The antibody covers a face of a bacterial DUF2185 domain-containing protein where β-strands present aromatic, aliphatic and basic side chains. Around them lie loops rich in serine and acidic residues.

Target sequence: MKKWLFNDDPNVAVITTKNILSRKMDITRVFHDSDDGMWQFLDSSEDITENDAVIVGLKEIVDLDKTINELHTLPLGWSAYRDDKNSNWMLHRS

Starting Fv: VH: EVQLQESGAELMKPGASVKISCKATGYKFFGFFTEWIKQRPGHSLEWIGEIDGAHRRLYYNEKVKGKVTFTADASSNTAYMQLSSLTSEDSAVYYCARRRGFNVYWGQGTTLTVSS VL: DIELTQSPATLSVTPGDSVSLSCRASQSIGKQLHWYQQKSHESPRLLIKYADEIASGIPSRFSGSGSGTDFTLSINSVETEDFGVYFCQQLLIAPFTFGGGTKLDIK

The two are predicted to dock like this:
């Protein structure tokens, strides 16, 4: 049985980057914003701007990278980072 | 290949400020996190914080907020840590470090002595 | 903050003895624990990453074990070059705290 692990609805809007969606870069930074519960899934690109940002459904991110399921309990206001897709997450309270 | 060179030993008076440098060679500073760690004589290691070079984000141990400021200079591939309002409790060796895969690369340490 | 408690504080041994050093976390950290060796007036050196993975260039007499809250660094047949201080560090949640250290002394 394939189980959805996040408390958020699979269709909730989240922020990512064009490089992640095109699979040019790994998801290496994740933010769970305390203000509105928004999730951001970012790559290691320097100075990411609004032009790099894309809005997608949360399920789309999880389907693209199953390791994101490791963060299903990441609390509001916390962030996670790693070196690459094969690395362990290191967490910060923001 | 990877080398971190820290600035030299400092002897300072209470109340002053000091800036410790960490110059990286063998890698692009903005591709990695740079860690700062404090060790007082006879004590364990204390994580001060880190710089995310790619996103230019700064993460401080809450215990050092207001004492420590991180900066970096891309053109010289150098990270800096400034300590303000020095007291004798700031006397320590300060290391910079960087993680790469399973390896952690350490600077040689900067000894700071604060005495009246 | 996650506290790491190392024991014993000091361990006196003769070269050739086998020893085990303990690090206990105040909450579960999975396997996100590193072990370091520090000799007098030197920077720390990574020995074990992720609880049980030997770092590059480290002699096979060093090993690590544990998961969750209880971790062990083992040295099989201590050599004279192994004397120094050993620290554990957790890398799960910032601040990425260190244990208080275990000093390995010659008897």
């Amino acid at each position: 049985m394939k189980k959805w692990l996040f408390n958020d609805d699979p269709n909730v809007a989240v922020i990512t980057t064009k490089n992640i969606l095109s699979r040019k870069m790994d998801i290496t930074r994740v933010f769970h914003d305390s203000d509105d519960g928004m999730w951001q899934f970012l790559d290691s690109s320097e100075d990411i701007t609004e032009n790099d940002a894309v809005i997608v459904g949360l399920k789309e991110i999880v389907d693209l990278d199953k390791t994101i399921n490791e963060l299903h309990t990441l609390p509001l206001g916390w962030s996670a980072y790693r070196d690459d897709k094969n690395s362990n997450w290191m967490l910060h309270r923001s | 290949e990877v080398q971190l060179q820290e600035s030299g030993a400092e002897l300072m008076k209470p109340g002053a400020s000091v800036k410790i440098s960490c110059k990286a060679t063998g890698y692009k500073f903005f591709g990695f996190f740079t860690e700062w760690i404090k060790q007082r004589p006879g004590h364990s290691l204390e994580w001060i914080g880190e710089i995310d070079g790619a996103h230019r984000r700064l993460y401080y141990n809450e215990k050092v907020k207001g004492k420590v400021t991180f900066t970096a200079d891309a053109s010289s591939n150098t990270a800096y840590m400034q300590l303000s309002s020095l007291t004798s409790e700031d006397s320590a060796v300060y290391y910079c470090a960087r993680r790469r895969g399973f390896n952690v690369y350490w600077g040689q340490g900067t000894t700071l002595t604060v005495s009246s | 903050d996650i506290e790491l408690t190392q024991s014993p504080a000091t361990l006196s041994v003769t070269p050739g003895d086998s020893v085990s050093l303990s690090c206990r976390a105040s909450q579960s950290i999975g396997k996100q624990l590193h072990w370091y060796q520090q000799k007098s007036h030197e920077s720390p050196r990574l020995l074990i990453k992720y609880a049980d993975e030997i770092a590059s260039g480290i002699p096979s007499r060093f090993s690590g074990s544990g998961s969750g809250t209880d971790f062990t660094l083992s040295i099989n047949s201590v050599e004279t070059e192994d004397f120094g201080v050993y620290f554990c560090q957790q890398l799960l949640i910032a601040p990425f705290t260190f244990g208080g250290g275990t000093k390995l002394d010659i008897k």

Numbering runs sequentially along each chain shown. Antibody residues are marked VH or VL, and each candidate is compared with the parent sequence, the best design so far. All structures and binding effects here come from computation, not measurement.

## Candidate 1: VL 50 and 91

VL Tyr50Arg + VL Leu91Phe ranks far worse. In the parent sequence, the CDR-L2 tyrosine rests on target Asn88 and the CDR-L3 leucine on target Met90. The candidate has no reliable modelled complex, so either the new charge or the bulkier ring could be responsible.

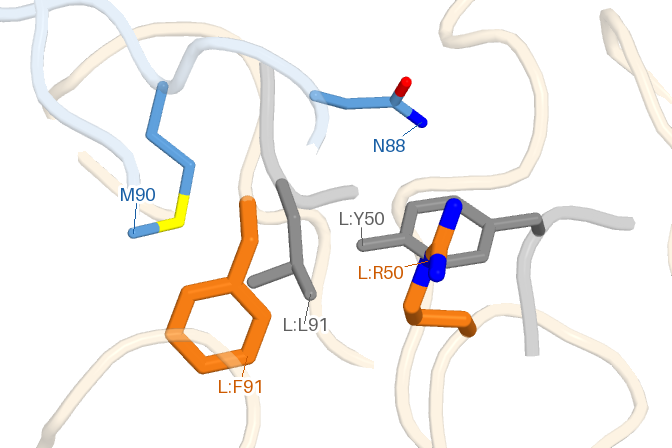
VL Tyr50Arg + VL Leu91Phe beside target Asn88 and Met90, with old side chains gray, new ones orange and target residues blue. Here and below, any dashes link polar atoms that lie close in one sampled model; the description keeps to bonds found in a majority of the models.

## Candidate 2: VH 55 and 100

With VH His55Leu + VH Arg100Tyr, predicted binding is improved, and both substitutions are carried forward. The CDR-H2 histidine touches target Arg29 and Leu42 and hydrogen-bonds to the backbone of target Asp43. Leucine gives up that bond but extends the packing to target Phe31 and Ile48, suggesting that this patch suits a nonpolar side chain. VL Ile93 also gains contact with target Arg93. Neither residue at VH 100 contacts the target steadily, although its contribution cannot be separated out.

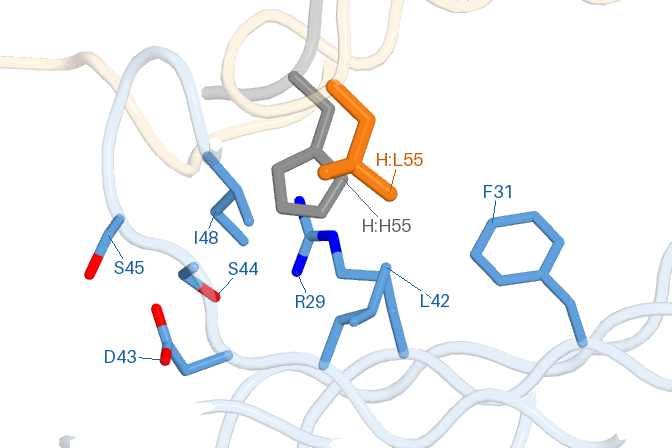
VH His55Leu among target Arg29, Phe31, Leu42, Asp43 and Ile48.

## Candidate 3: VH 56 and VL 32

VH Arg56Ile + VL Gln32Asn is inferior by the score. Isoleucine cannot maintain the CDR-H2 salt bridge to target Asp47. In CDR-L1, the shorter asparagine still touches target Asn88, but hydrogen-bonds to it instead of to the backbone of target Trp89. Either change may contribute.

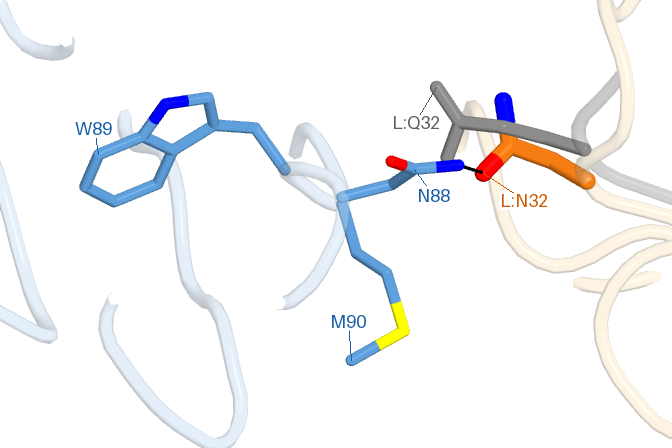
VL Gln32Asn beside target Asn88, Trp89 and Met90.

## Candidate 4: VH 50 and 99

VH Glu50Gln + VH Arg99Tyr is far less likely to bind, by the model. The CDR-H2 glutamate hydrogen-bonds to target Tyr81 and His92, while the CDR-H3 arginine bonds to the same tyrosine and lies against target Met90. Removing both charges may disrupt this network, but no dependable pose emerges to confirm it.

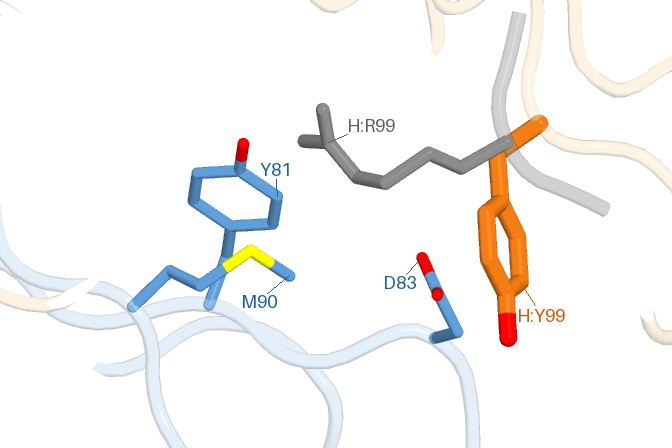
VH Arg99Tyr, overlaid on the parent pose, near target Tyr81, Asp83 and Met90.

## Candidate 5: VH 33 and 101

For VH Phe33Pro + VH Gly101Ser, predicted binding is greatly reduced. The CDR-H1 phenylalanine spans target Arg29 and Tyr81, whereas proline reaches only the tyrosine. VH Glu50 also loses target Tyr81, and VH Ala54 loses target Ser44, so proline may disturb the neighbouring loop. In CDR-H3, glycine grazes target Asp83 and serine finds no lasting partner.

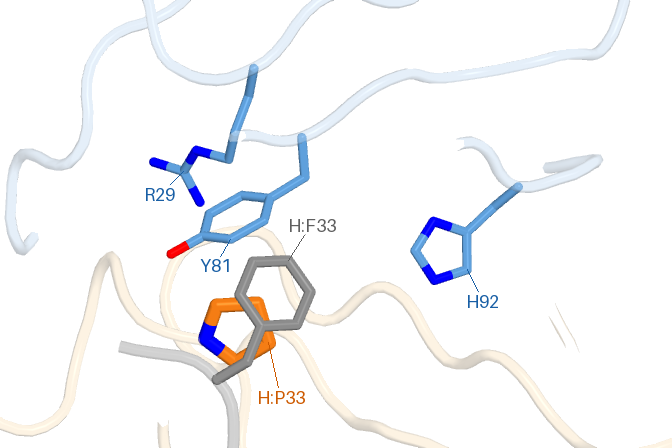
VH Phe33Pro with target Arg29, Tyr81 and His92.

## Candidate 6: VH 56

VH Arg56Glu ranks worse. The salt bridge to target Asp47 disappears, as does the contact between VL Ile93 and target Arg93. This single substitution shows that the position matters. Together with the earlier isoleucine, it suggests that the target's acidic loop favors a positive partner.

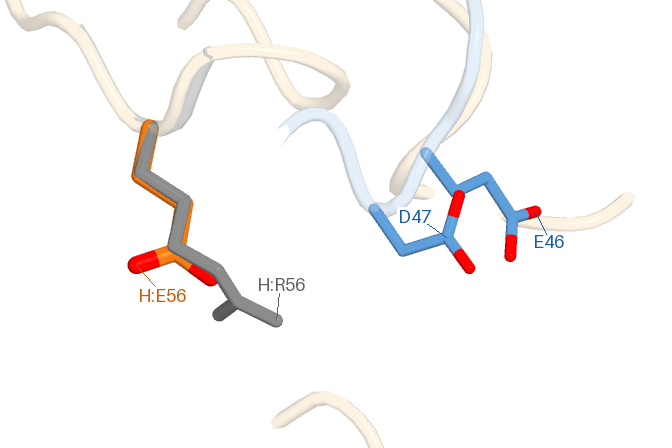
VH Arg56Glu near target Glu46 and Asp47.

## Candidate 7: VH 101

VH Gly101Asn is superior by the score and joins the parent sequence. Glycine only brushes target Asp83, and asparagine makes no steady contact itself, but neighbouring VH Phe102 now meets target Asp84. The benefit may be indirect, since replacing a flexible glycine can change which shape CDR-H3 prefers.

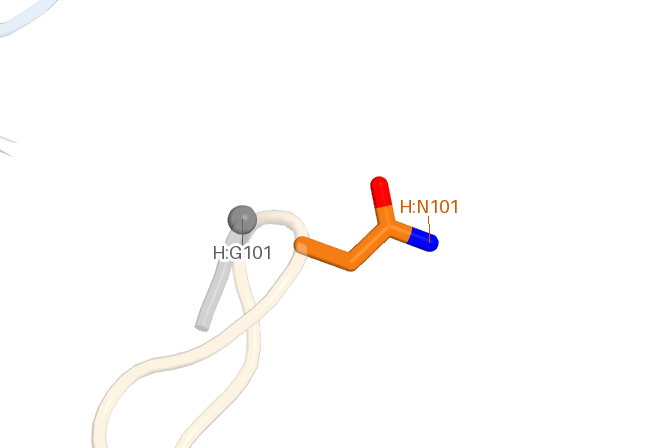
VH Gly101Asn, with no target residue close enough to draw.

## Candidate 8: VL 50 and 94

VL Tyr50Leu + VL Ala94Gly ranks better, and both substitutions are kept. Leucine only skims target Asn88, where tyrosine lay against it. Glycine loses alanine's contact with target His92 but preserves the backbone hydrogen bonds to target Leu91 and Arg93. Framework VH Trp47 now reaches that histidine, perhaps because the methyl group is gone.

Elsewhere, VH Tyr100 and VH Asn101 engage target Asp83, while VH Leu55 releases target Leu42 and VH Phe102 releases target Asp84. Neither substitution can be credited alone.

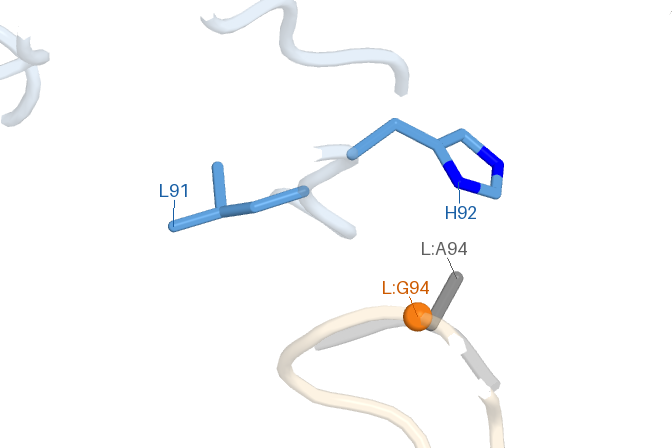
VL Ala94Gly beside target Leu91 and His92.

## Candidate 9: VH 54 and VL 50

With VH Ala54Leu + VL Leu50Tyr, predicted binding is sharply reduced. The CDR-H2 alanine touches only target Ser44, and leucine adds target Arg29, Ser45 and Glu46. The restored tyrosine again rests on target Asn88. However, VH Arg56 loses its salt bridge to target Asp47, VH Tyr100 leaves target Asp83, and VH Asn101 loses a hydrogen bond to target Ser87. The extra packing seems to displace more useful interactions.

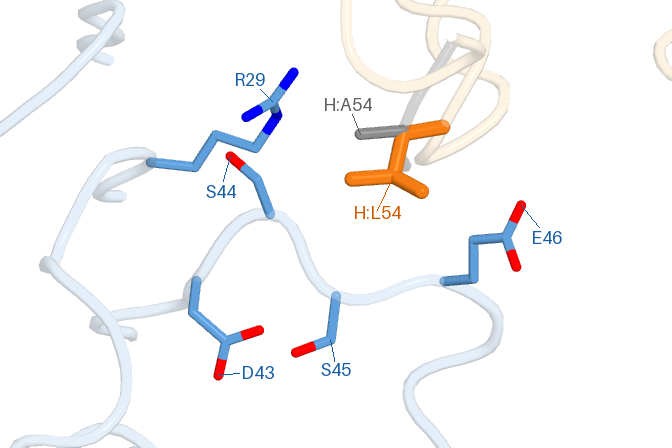
VH Ala54Leu with target Arg29 and the loop from Asp43 to Glu46.

## Candidate 10: VH 54 and VL 92

VH Ala54Leu + VL Leu92Lys is far inferior by the score. The new leucine touches target Glu46 as well as Ser44, and the VH Arg56 bridge to target Asp47 breaks again, hinting that bulk at VH 54 interferes with it. Lysine retains the backbone bond to target Leu91, but VL Asp1 loses its salt bridge to target Arg93, so the cost may be shared.

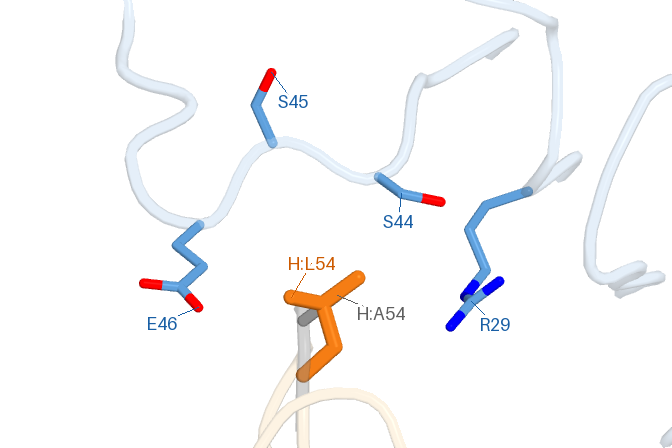
VH Ala54Leu near target Arg29, Ser44, Ser45 and Glu46.

## Candidate 11: VH 59

VH Tyr59Leu is less likely to bind, by the model. This CDR-H2 position keeps its contact with target His92 and adds target Tyr81. VL Phe96 also reaches that tyrosine, and VH Arg57 bonds to target Ser79. Against these gains, target His92 loses VH Trp47 and its hydrogen bond with VH Glu50, and target Asp47 loses its bridge to VH Arg56. The aromatic ring may help organize its neighbours.

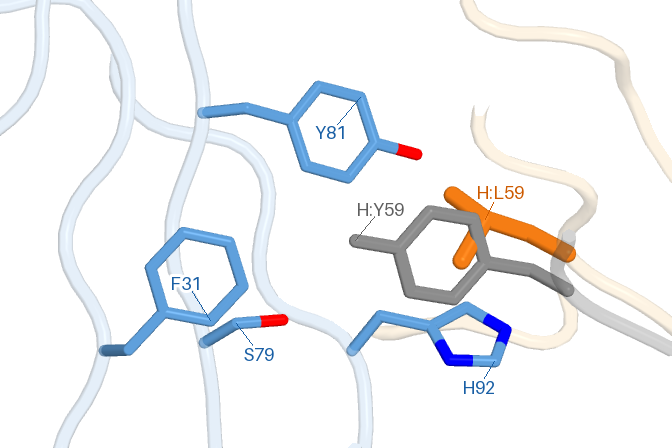
VH Tyr59Leu among target Phe31, Ser79, Tyr81 and His92.

## Candidate 12: VH 56 and VL 94

VH Arg56His + VL Gly94Arg ranks much worse, with no trustworthy pose. The parent's VH arginine pairs with target Glu46 and Asp47, which a mostly neutral histidine would do poorly. Its VL glycine bonds through the backbone to target Leu91 and Arg93, where a long side chain may not fit.

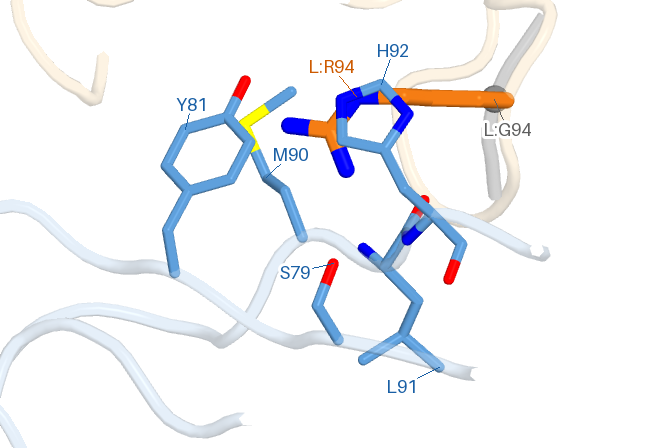
VL Gly94Arg, overlaid on the parent pose, near target Ser79, Tyr81, Met90, Leu91 and His92.

## Candidate 13: VH 52 and 99

For VH Asp52Gly + VH Arg99Tyr, predicted binding is greatly reduced, and the complex cannot be modelled with confidence. Glycine removes the CDR-H2 carboxylate that pairs with target Arg29, while tyrosine replaces the arginine contacting target Tyr81 and Met90. Both candidates carrying VH Arg99Tyr fare badly, but neither isolates it.

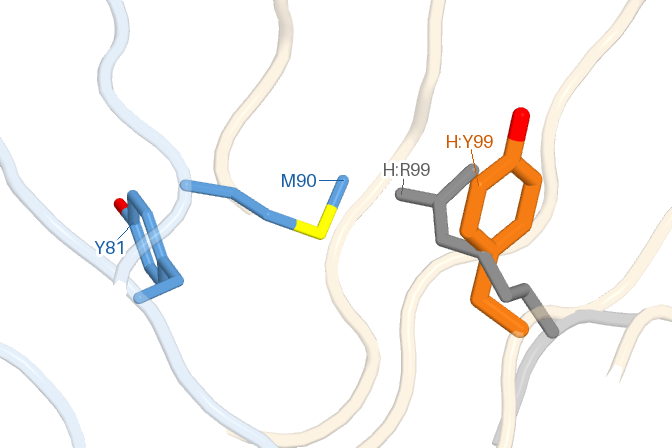
VH Arg99Tyr beside target Tyr81 and Met90.

## Candidate 14: VL 91 and 94

VL Leu91Asn + VL Gly94Ser leaves predicted binding about unchanged, so the parent sequence stays. Asparagine touches target Met90 as leucine does. Serine keeps the backbone bond to target Leu91, loses the one to target Arg93, and contacts target His92 in place of VH Trp47. VH Asn101 gains a bond to target Asp84, while VH Arg99 loses target Tyr81 and Met90. These gains and losses may roughly cancel.

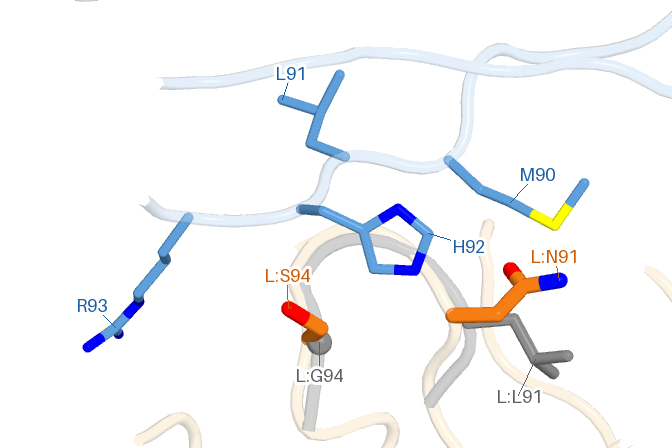
VL Leu91Asn + VL Gly94Ser along target Met90, Leu91, His92 and Arg93.

## Candidate 15: VH 54 and 59

VH Ala54His + VH Tyr59Arg is much less likely to bind, by the model. Histidine adds bulk where alanine meets target Ser44, and arginine replaces the ring lying on target His92 with a flexible, charged chain. Crowding and lost packing are both plausible, but without a reliable pose the cause remains open.

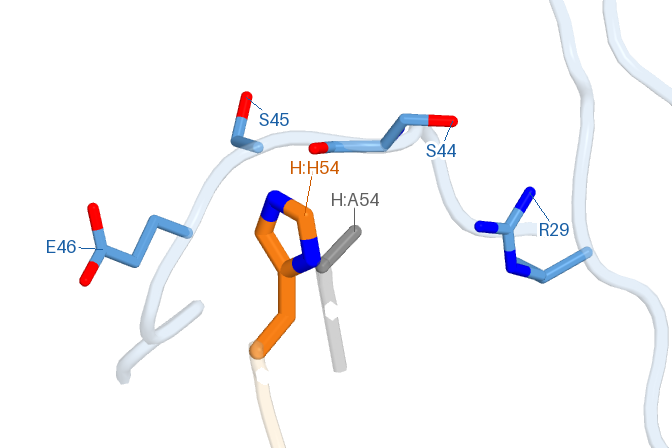
VH Ala54His, overlaid on the parent pose, near target Arg29, Ser44, Ser45 and Glu46.

## The final design and what the target favors

The best design is candidate 8, which ranks far better than the start and has a confidently predicted interface. It carries VH His55Leu + VH Arg100Tyr + VH Gly101Asn + VL Tyr50Leu + VL Ala94Gly.

Final Fv: VH: EVQLQESGAELMKPGASVKISCKATGYKFFGFFTEWIKQRPGHSLEWIGEIDGALRRLYYNEKVKGKVTFTADASSNTAYMQLSSLTSEDSAVYYCARRYNFNVYWGQGTTLTVSS VL: DIELTQSPATLSVTPGDSVSLSCRASQSIGKQLHWYQQKSHESPRLLIKLADEIASGIPSRFSGSGSGTDFTLSINSVETEDFGVYFCQQLLIGPFTFGGGTKLDIK

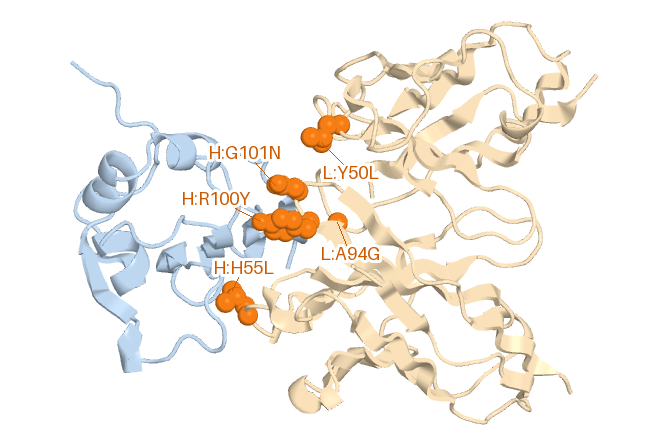
The final complex, with the target pale blue, the antibody pale orange and side chains that differ from the start as orange spheres.

Over the strands, the predictions favor aromatic packing alongside well-placed charges. VH Phe33 covers target Arg29 and Tyr81, VH Tyr59 covers target His92, and VH Glu50, Asp52 and Arg99 supply polar partners for these residues. Nonpolar leucine at VH 55 appears to suit target Phe31 and Ile48. At the target's loops, the predictions favor arginine at VH 56 facing target Glu46 and Asp47, a small residue at VH 54, and asparagine over glycine at VH 101.

CDR-L3 holds target Leu91 through the backbones of VL 92 and 94. A small residue appears to suit VL 94, while VL 91 tolerates leucine or asparagine against target Met90.

Single substitutions argue against glutamate at VH 56 and leucine at VH 59. Paired ones argue, less certainly, against bulk at VH 54 or VL 94, proline at VH 33, and removing the central charges. Above all, the predictions disfavor added packing that comes at the expense of the salt bridge to target Asp47.